Substitutions in a nanobody against a sigma-70 factor

The target is a sigma-70 family RNA polymerase sigma factor from Bacteroidota.

Target sequence: MTISKGKADQELDYTSLEDIQLIEQVVKNNDSKLFGILYDRYSNIVYNKCLSFVKSKDEAQDLTHDIFIKLFFQLKKFKGDAKFSTWLYSFTYNFCVNYVQRKYQKKKETFQRLDDLQHHPYEEIDDSEIYKMQAERLQRSLQSLDPNDKMVLLMKYMDGMSHKEIQQSIGVGESAVKMRINRAKQRLLDIYKNID

Starting nanobody, numbered sequentially along the chain: EVQLVESGGGLVQPGGSLRLSCAASGFTSSIEVMGWFRQAPGQEREFVALILRFTGDTDYSDSARGRFTISRDNAKNTVYLQMNSLKPEDTGVYFCAALARSGGSPGSYVGYWGQGTQVTVSS

Modelled complex:
Amino acid sequence: MTISKGKADQELDYTSLEDIQLIEQVVKNNDSKLFGILYDRYSNIVYNKCLSFVKSKDEAQDLTHDIFIKLFFQLKKFKGDAKFSTWLYSFTYNFCVNYVQRKYQKKKETFQRLDDLQHHPYEEIDDSEIYKMQAERLQRSLQSLDPNDKMVLLMKYMDGMSHKEIQQSIGVGESAVKMRINRAKQRLLDIYKNID
Amino acid sequence: EVQLVESGGGLVQPGGSLRLSCAASGFTSSIEVMGWFRQAPGQEREFVALILRFTGDTDYSDSARGRFTISRDNAKNTVYLQMNSLKPEDTGVYFCAALARSGGSPGSYVGYWGQGTQVTVSS
């Protein structure tokens, strides 16, 4: 008895594939329908991350669409060295930061000149200072925070990224990652104490 | 009715510059991506550059990066490709491309192509 290979292949449920398997199929065949499965998995998460950087739901939706369009063209750059979700979140944050900086042109050059060097040992900001914050006041404080500082805090504390993963995302050394996270915590705390 | 019309191609010496234009008309939905592809004789069509409607974000092929600049004029529904430091390897037909929303499920787009404009780089 001979079983048709074509019928067995056509009965596969692509929606059950792991991200990396699905991505391999999308990239190999430039398959926009299979890419739609990735969109369904991640669109709400990406949208909510965009809301952290922009105030309007409409703006966040438009930003989300642009992110997924660019993702489709750049998906081949995902090499599988990390979880796709980690890679996608970094992709999303970098896209949002660039968008906000282009639109508003605030303090961009000042913060991009941050380096690995420390002029004086800064006080370590204990994570308990962040965990004590009231949620509504914290969210308003994050909205006022510089987009680069916001990005590293979201990566570290919302997404649980390691220092190495953050290092790869923002292209700096590990000591610079630690320094930027601590400065971002300090700036967030300063805003939080004064936002009223 | 839906049309992409390229212009600005021509003959240029190596090291020269050209500016391509592509005017879009007849679209009833937003054009989310505009871009350029090129095709040399006997070769497959290859990506050159794209620009996103909302953010204005761009992407380039390795061969175009640093020499070509894509831009857009939203009021005219027109995309441009400024090509500098042209090389004989840039010779080919340059096609304007657009991705417009088609409705239905999220992420559904219809692709459109222009007729192409010839770019020839030779001494």

All complexes described here are computer models, and the binding outcomes drawn from them are predictions rather than measurements.

The first variant changes L to H at position 52 and D to T at position 59, both in the binder's CDR2 loop. L52 rests against target D66, I69 and F95, while D59 grazes target K70 and Q74. Predicted binding is greatly reduced relative to the starting design, which remains the baseline. No reliable pose emerges. Polar histidine may suit the hydrophobic I69 and F95 poorly, but either substitution could be responsible.

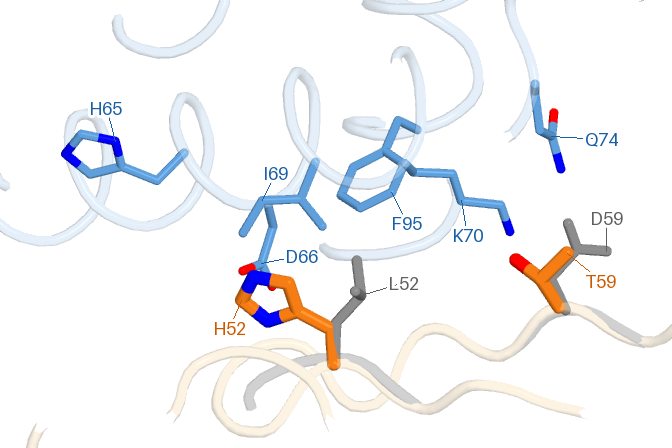
L to H at position 52 and D to T at position 59 are overlaid on the baseline pose, with old side chains gray, new ones orange, and target residues including I69, K70 and F95 blue. In every panel, a dashed line is a polar contact in that particular model; only those that persist from model to model count as bonds in the text.

The next variant changes F to Y at position 54 in CDR2 and Y to I at position 109 in CDR3. F54 lies against target E59, D62, L63 and Y99, and Y109 against target I69. Predicted binding is reduced. With the pose uncertain, the effects of the added hydroxyl and the lost ring cannot be separated.

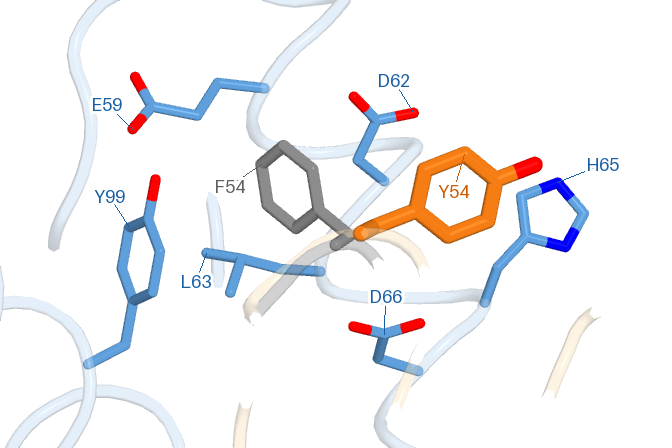
F to Y at position 54, near target E59, D62, L63 and Y99.

Another pairing is F to I at position 54 with D to Q at position 57. Besides replacing the ring beside target L63 and Y99, it alters an aspartate that touches target F95 and forms salt bridges with target K70 and R102. The result is reduced predicted binding, without a dependable pose. Lost aromatic packing and lost charge pairing are both plausible causes.

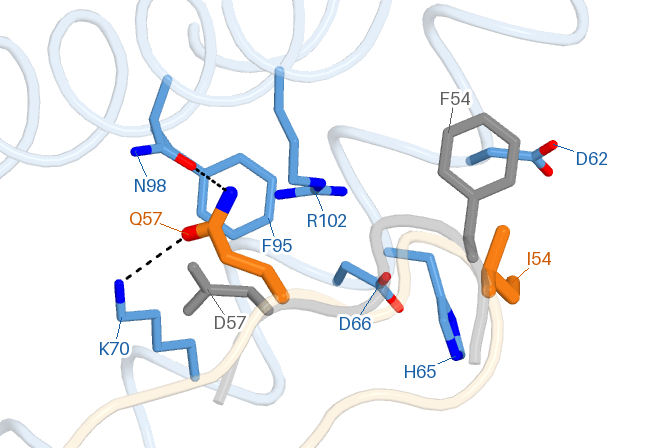
F to I at position 54 and D to Q at position 57, near target D62, K70 and R102.

T to I at position 55 comes with L to F at position 99. In CDR2, T55 hydrogen-bonds to target D66 through both backbone and side chain and touches target F95 and Y99; in CDR3, L99 brushes target F73. Predicted binding is sharply reduced, and the binder cannot be placed reliably. Losing threonine's hydroxyl may contribute, as may the added bulk.

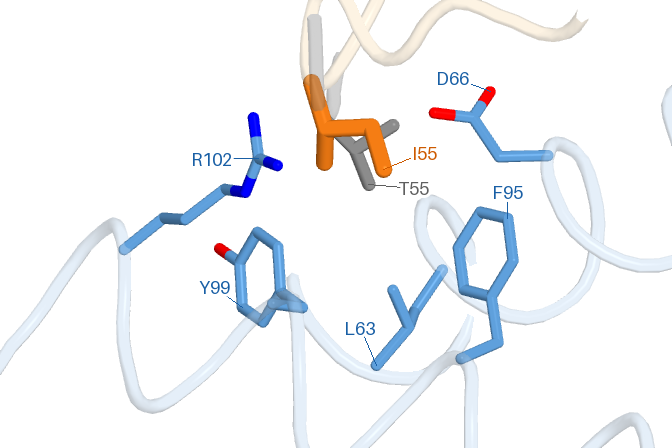
T to I at position 55, near target D66, F95 and Y99.

A single substitution, F to R at position 54, replaces the ring lying against target E59, D62, L63 and Y99. Predicted binding is greatly reduced, with no settled pose. In this background, a positive charge near the acidic residues apparently does not make up for the ring's packing.

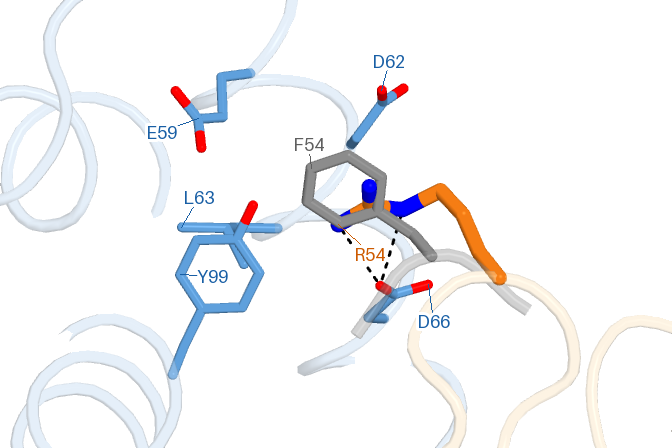
F to R at position 54, near target E59, D62 and D66.

F to G at position 54 removes the side chain from that same target patch. Again predicted binding is greatly reduced and the pose is unresolved. Glycine probably gives up the packing and may also loosen the loop.

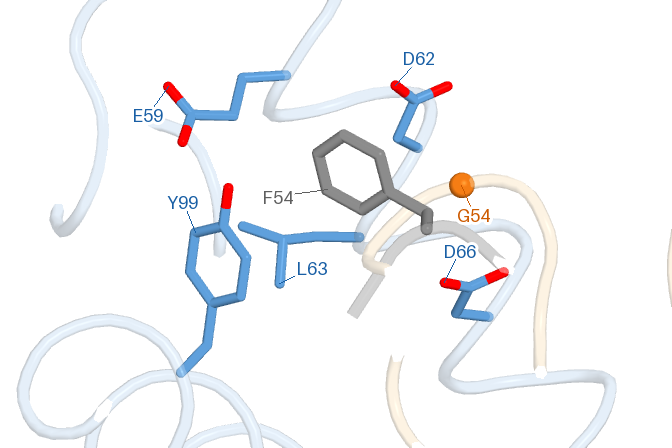
F to G at position 54, near target L63 and Y99.

L to H at position 52 is now paired with P to V at position 106. L52 contacts target D66, I69 and F95, and P106 in CDR3 contacts target Y39. This variant shows strongly reduced predicted binding and no trustworthy pose. Both histidine variants fare poorly, suggesting a preference for leucine, although neither isolates it.

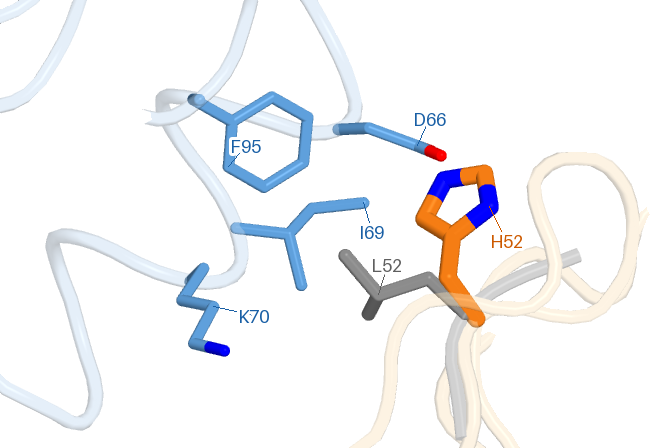
L to H at position 52, overlaid on the baseline pose near target D66, I69 and F95.

L to V at position 50 shortens a CDR2 side chain that leans on target F73. Predicted binding is reduced. The new contacts are uncertain, but valine may be too short to cover the aromatic ring as well.

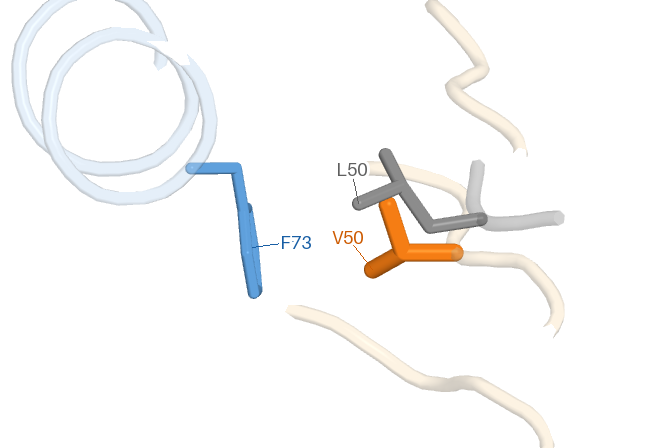
L to V at position 50, beside target F73.

T to V at position 55 puts a methyl group in place of the hydroxyl that hydrogen-bonds to target D66. Predicted binding is greatly reduced, and no clear pose results. Because the two residues are similar in shape, this baseline probably depends on a polar group facing the aspartate.

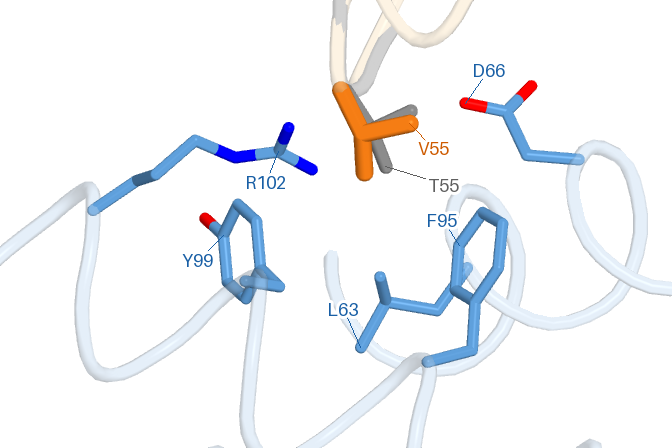
T to V at position 55, near target D66, F95 and Y99.

The next variant combines F to R at position 54 with Y to F at position 109. F54 sits against target E59, D62, L63 and Y99, and Y109 against target I69. Predicted binding is improved, and both substitutions enter the baseline.

The pose shifts. R54 forms salt bridges with target D62 and D66, while F109 nestles against target F35, H65 and I69 and makes a backbone hydrogen bond to target S32. Binder E32 escapes the like charge of target D66 and hydrogen-bonds to target H65, binder V33 reaches target F73, and binder T55 loses its hydrogen bonds to D66. Since arginine alone is harmful, removing the hydroxyl at position 109 makes the difference here, perhaps by favoring a pose in which R54 can pair its charge.

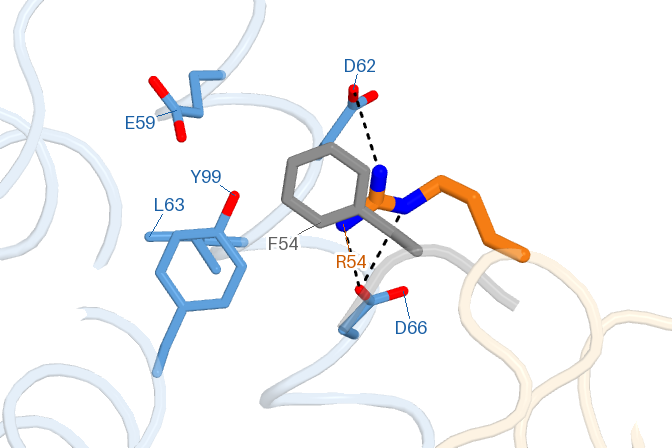
F to R at position 54, near target D62, D66 and Y99.

On this baseline, M to L at position 34 accompanies F to Y at position 109. M34 in CDR1 only skims target F73, whereas F109 contacts target S32, F35, H65 and I69. Predicted binding is greatly reduced, leaving no reliable pose. The restored hydroxyl is the likelier cause, since R54 with Y109 also fares poorly without the substitution at position 34.

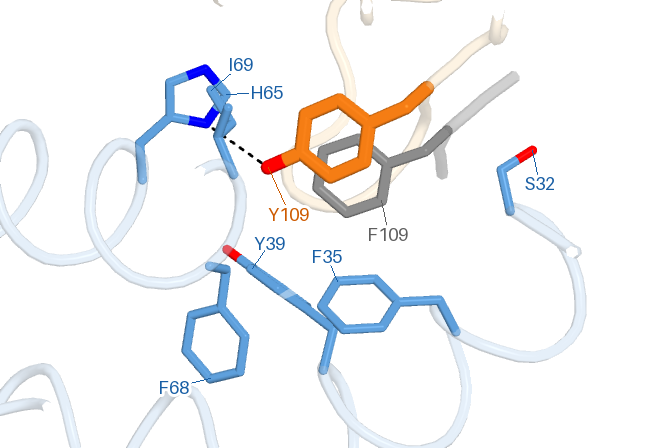
F to Y at position 109, near target F35, H65 and I69.

L to A at position 50 trims a side chain that now touches target K70 and F73. Predicted binding is sharply reduced, and the binder's placement is uncertain. As with valine, lost hydrophobic reach is the probable explanation.

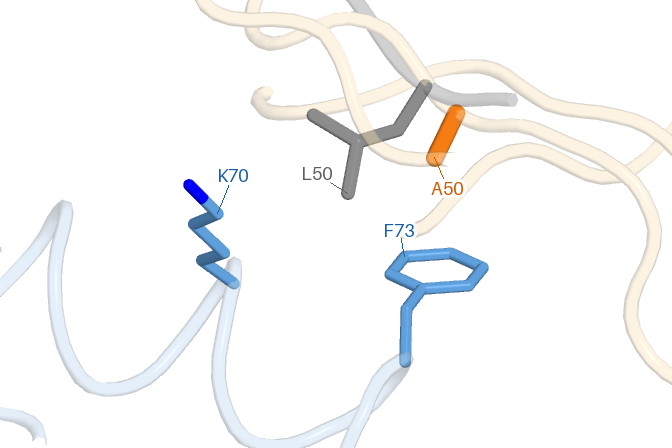
L to A at position 50, beside target K70 and F73.

Two CDR1 substitutions follow, S to R at position 30 and V to A at position 33. S30 has no consistent target contact, while V33 meets target I69 and F73. Predicted binding is improved, making this the baseline. R30 also lacks a steady partner, and A33 keeps only F73. Target K70 gains contact with binder L52 but loses its salt bridge to binder D59. A smaller residue at position 33 may let its neighbors settle, though neither substitution is tested alone.

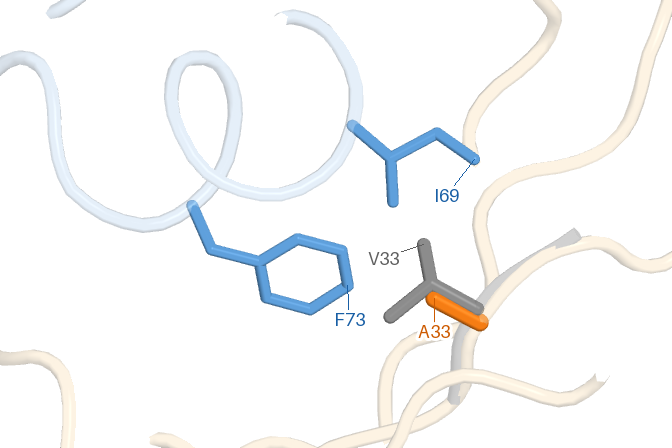
V to A at position 33, beside target I69 and F73.

In CDR3, R to Q at position 101 is combined with F to Y at position 109. R101 hydrogen-bonds to target H65, and F109 now contacts target S32, F35, Y39 and H65. Predicted binding is essentially unchanged, so the baseline stays. Q101 scarcely reaches H65, while Y109 keeps the backbone bond to S32 and lies against target F35 and I69. The cost of tyrosine therefore seems to depend on the surrounding binder residues.

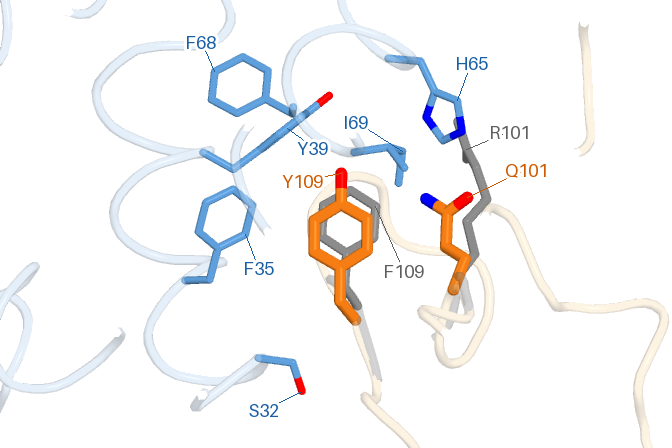
R to Q at position 101 and F to Y at position 109, near target S32, F35, H65 and I69.

L to V at position 50 is next paired with G to R at position 107. L50 spans target K70, F73 and Q74, and G107 in CDR3 lightly touches target G36 and Y39. Predicted binding is reduced. V50 retains only F73, while R107 meets G36 and binder F109 regains target I69. The shorter side chain at position 50 is the likely cause, given its earlier effect alone.

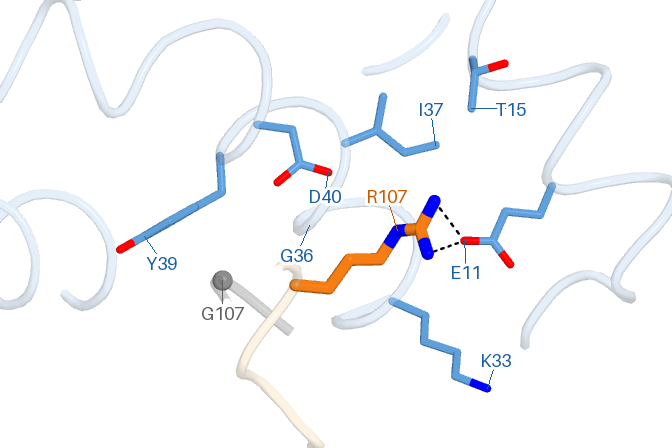
G to R at position 107, near target G36, Y39 and D40.

M to Y at position 34 and V to L at position 110 enlarge residues that merely graze target F73 and S32, respectively. This leaves predicted binding about unchanged, and neither is kept. Both new side chains remain peripheral, which may explain the tolerance, although binder E32 loses its contacts with target H65.

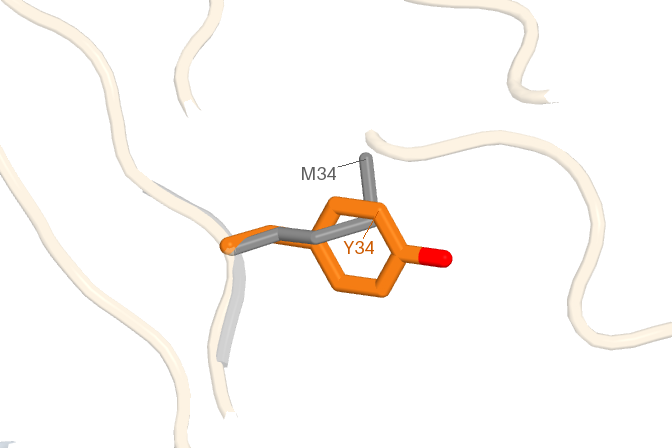
M to Y at position 34, with no target residue close enough to draw.

A to G at position 33 removes the methyl group from a residue touching target F73. Predicted binding is improved, and glycine joins the baseline. G33 makes only glancing contact with target I69 and F73. Binder L52 trades target K70 for F95, binder D59 recovers its salt bridge with K70, and binder L99 loses contact with F73. The gain is probably indirect, with extra room or flexibility letting nearby residues fit better.

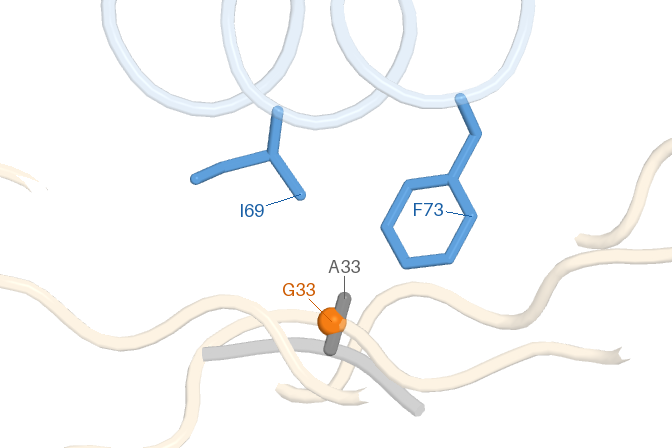
A to G at position 33, beside target I69 and F73.

This variant is the best overall, with a confidently modeled interface and greatly improved predicted binding over the start. It carries S to R at position 30, V to G at position 33, F to R at position 54 and Y to F at position 109.

Final sequence: EVQLVESGGGLVQPGGSLRLSCAASGFTSRIEGMGWFRQAPGQEREFVALILRRTGDTDYSDSARGRFTISRDNAKNTVYLQMNSLKPEDTGVYFCAALARSGGSPGSFVGYWGQGTQVTVSS

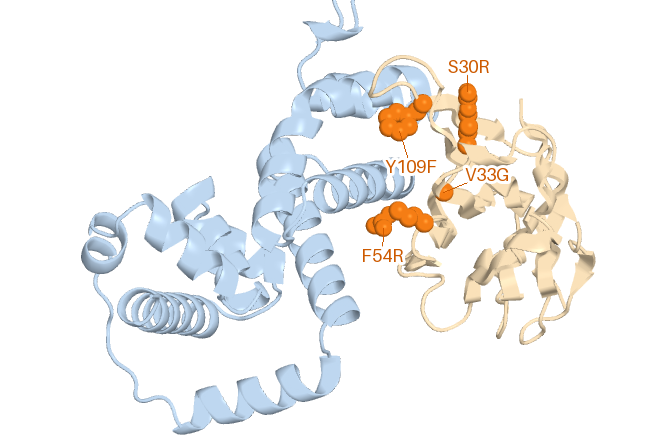
The final complex, with the target pale blue, the binder pale orange and side chains that differ from the start as orange spheres.

Against this largely helical site, the predictions favor hydrophobic packing bordered by complementary charges. Binder L50 covers target F73 alongside framework residues F37 and F47, binder L52 meets target I69 and F95, and binder F109 lies against target F35, G36, Y39 and I69. Around them, binder R54 pairs with target D62 and D66, binder D57 and D59 pair with target R102 and K70, respectively, and binder E32 and R101 hydrogen-bond to target H65.

The favored binder has a very small residue at position 33, leucine's reach at position 50, and arginine at position 54 supported by phenylalanine at position 109, although tyrosine there is tolerated in one background. The predictions argue against shortening L50, making T55 nonpolar in the starting pose, replacing F54 in isolation and, less certainly, placing histidine at position 52.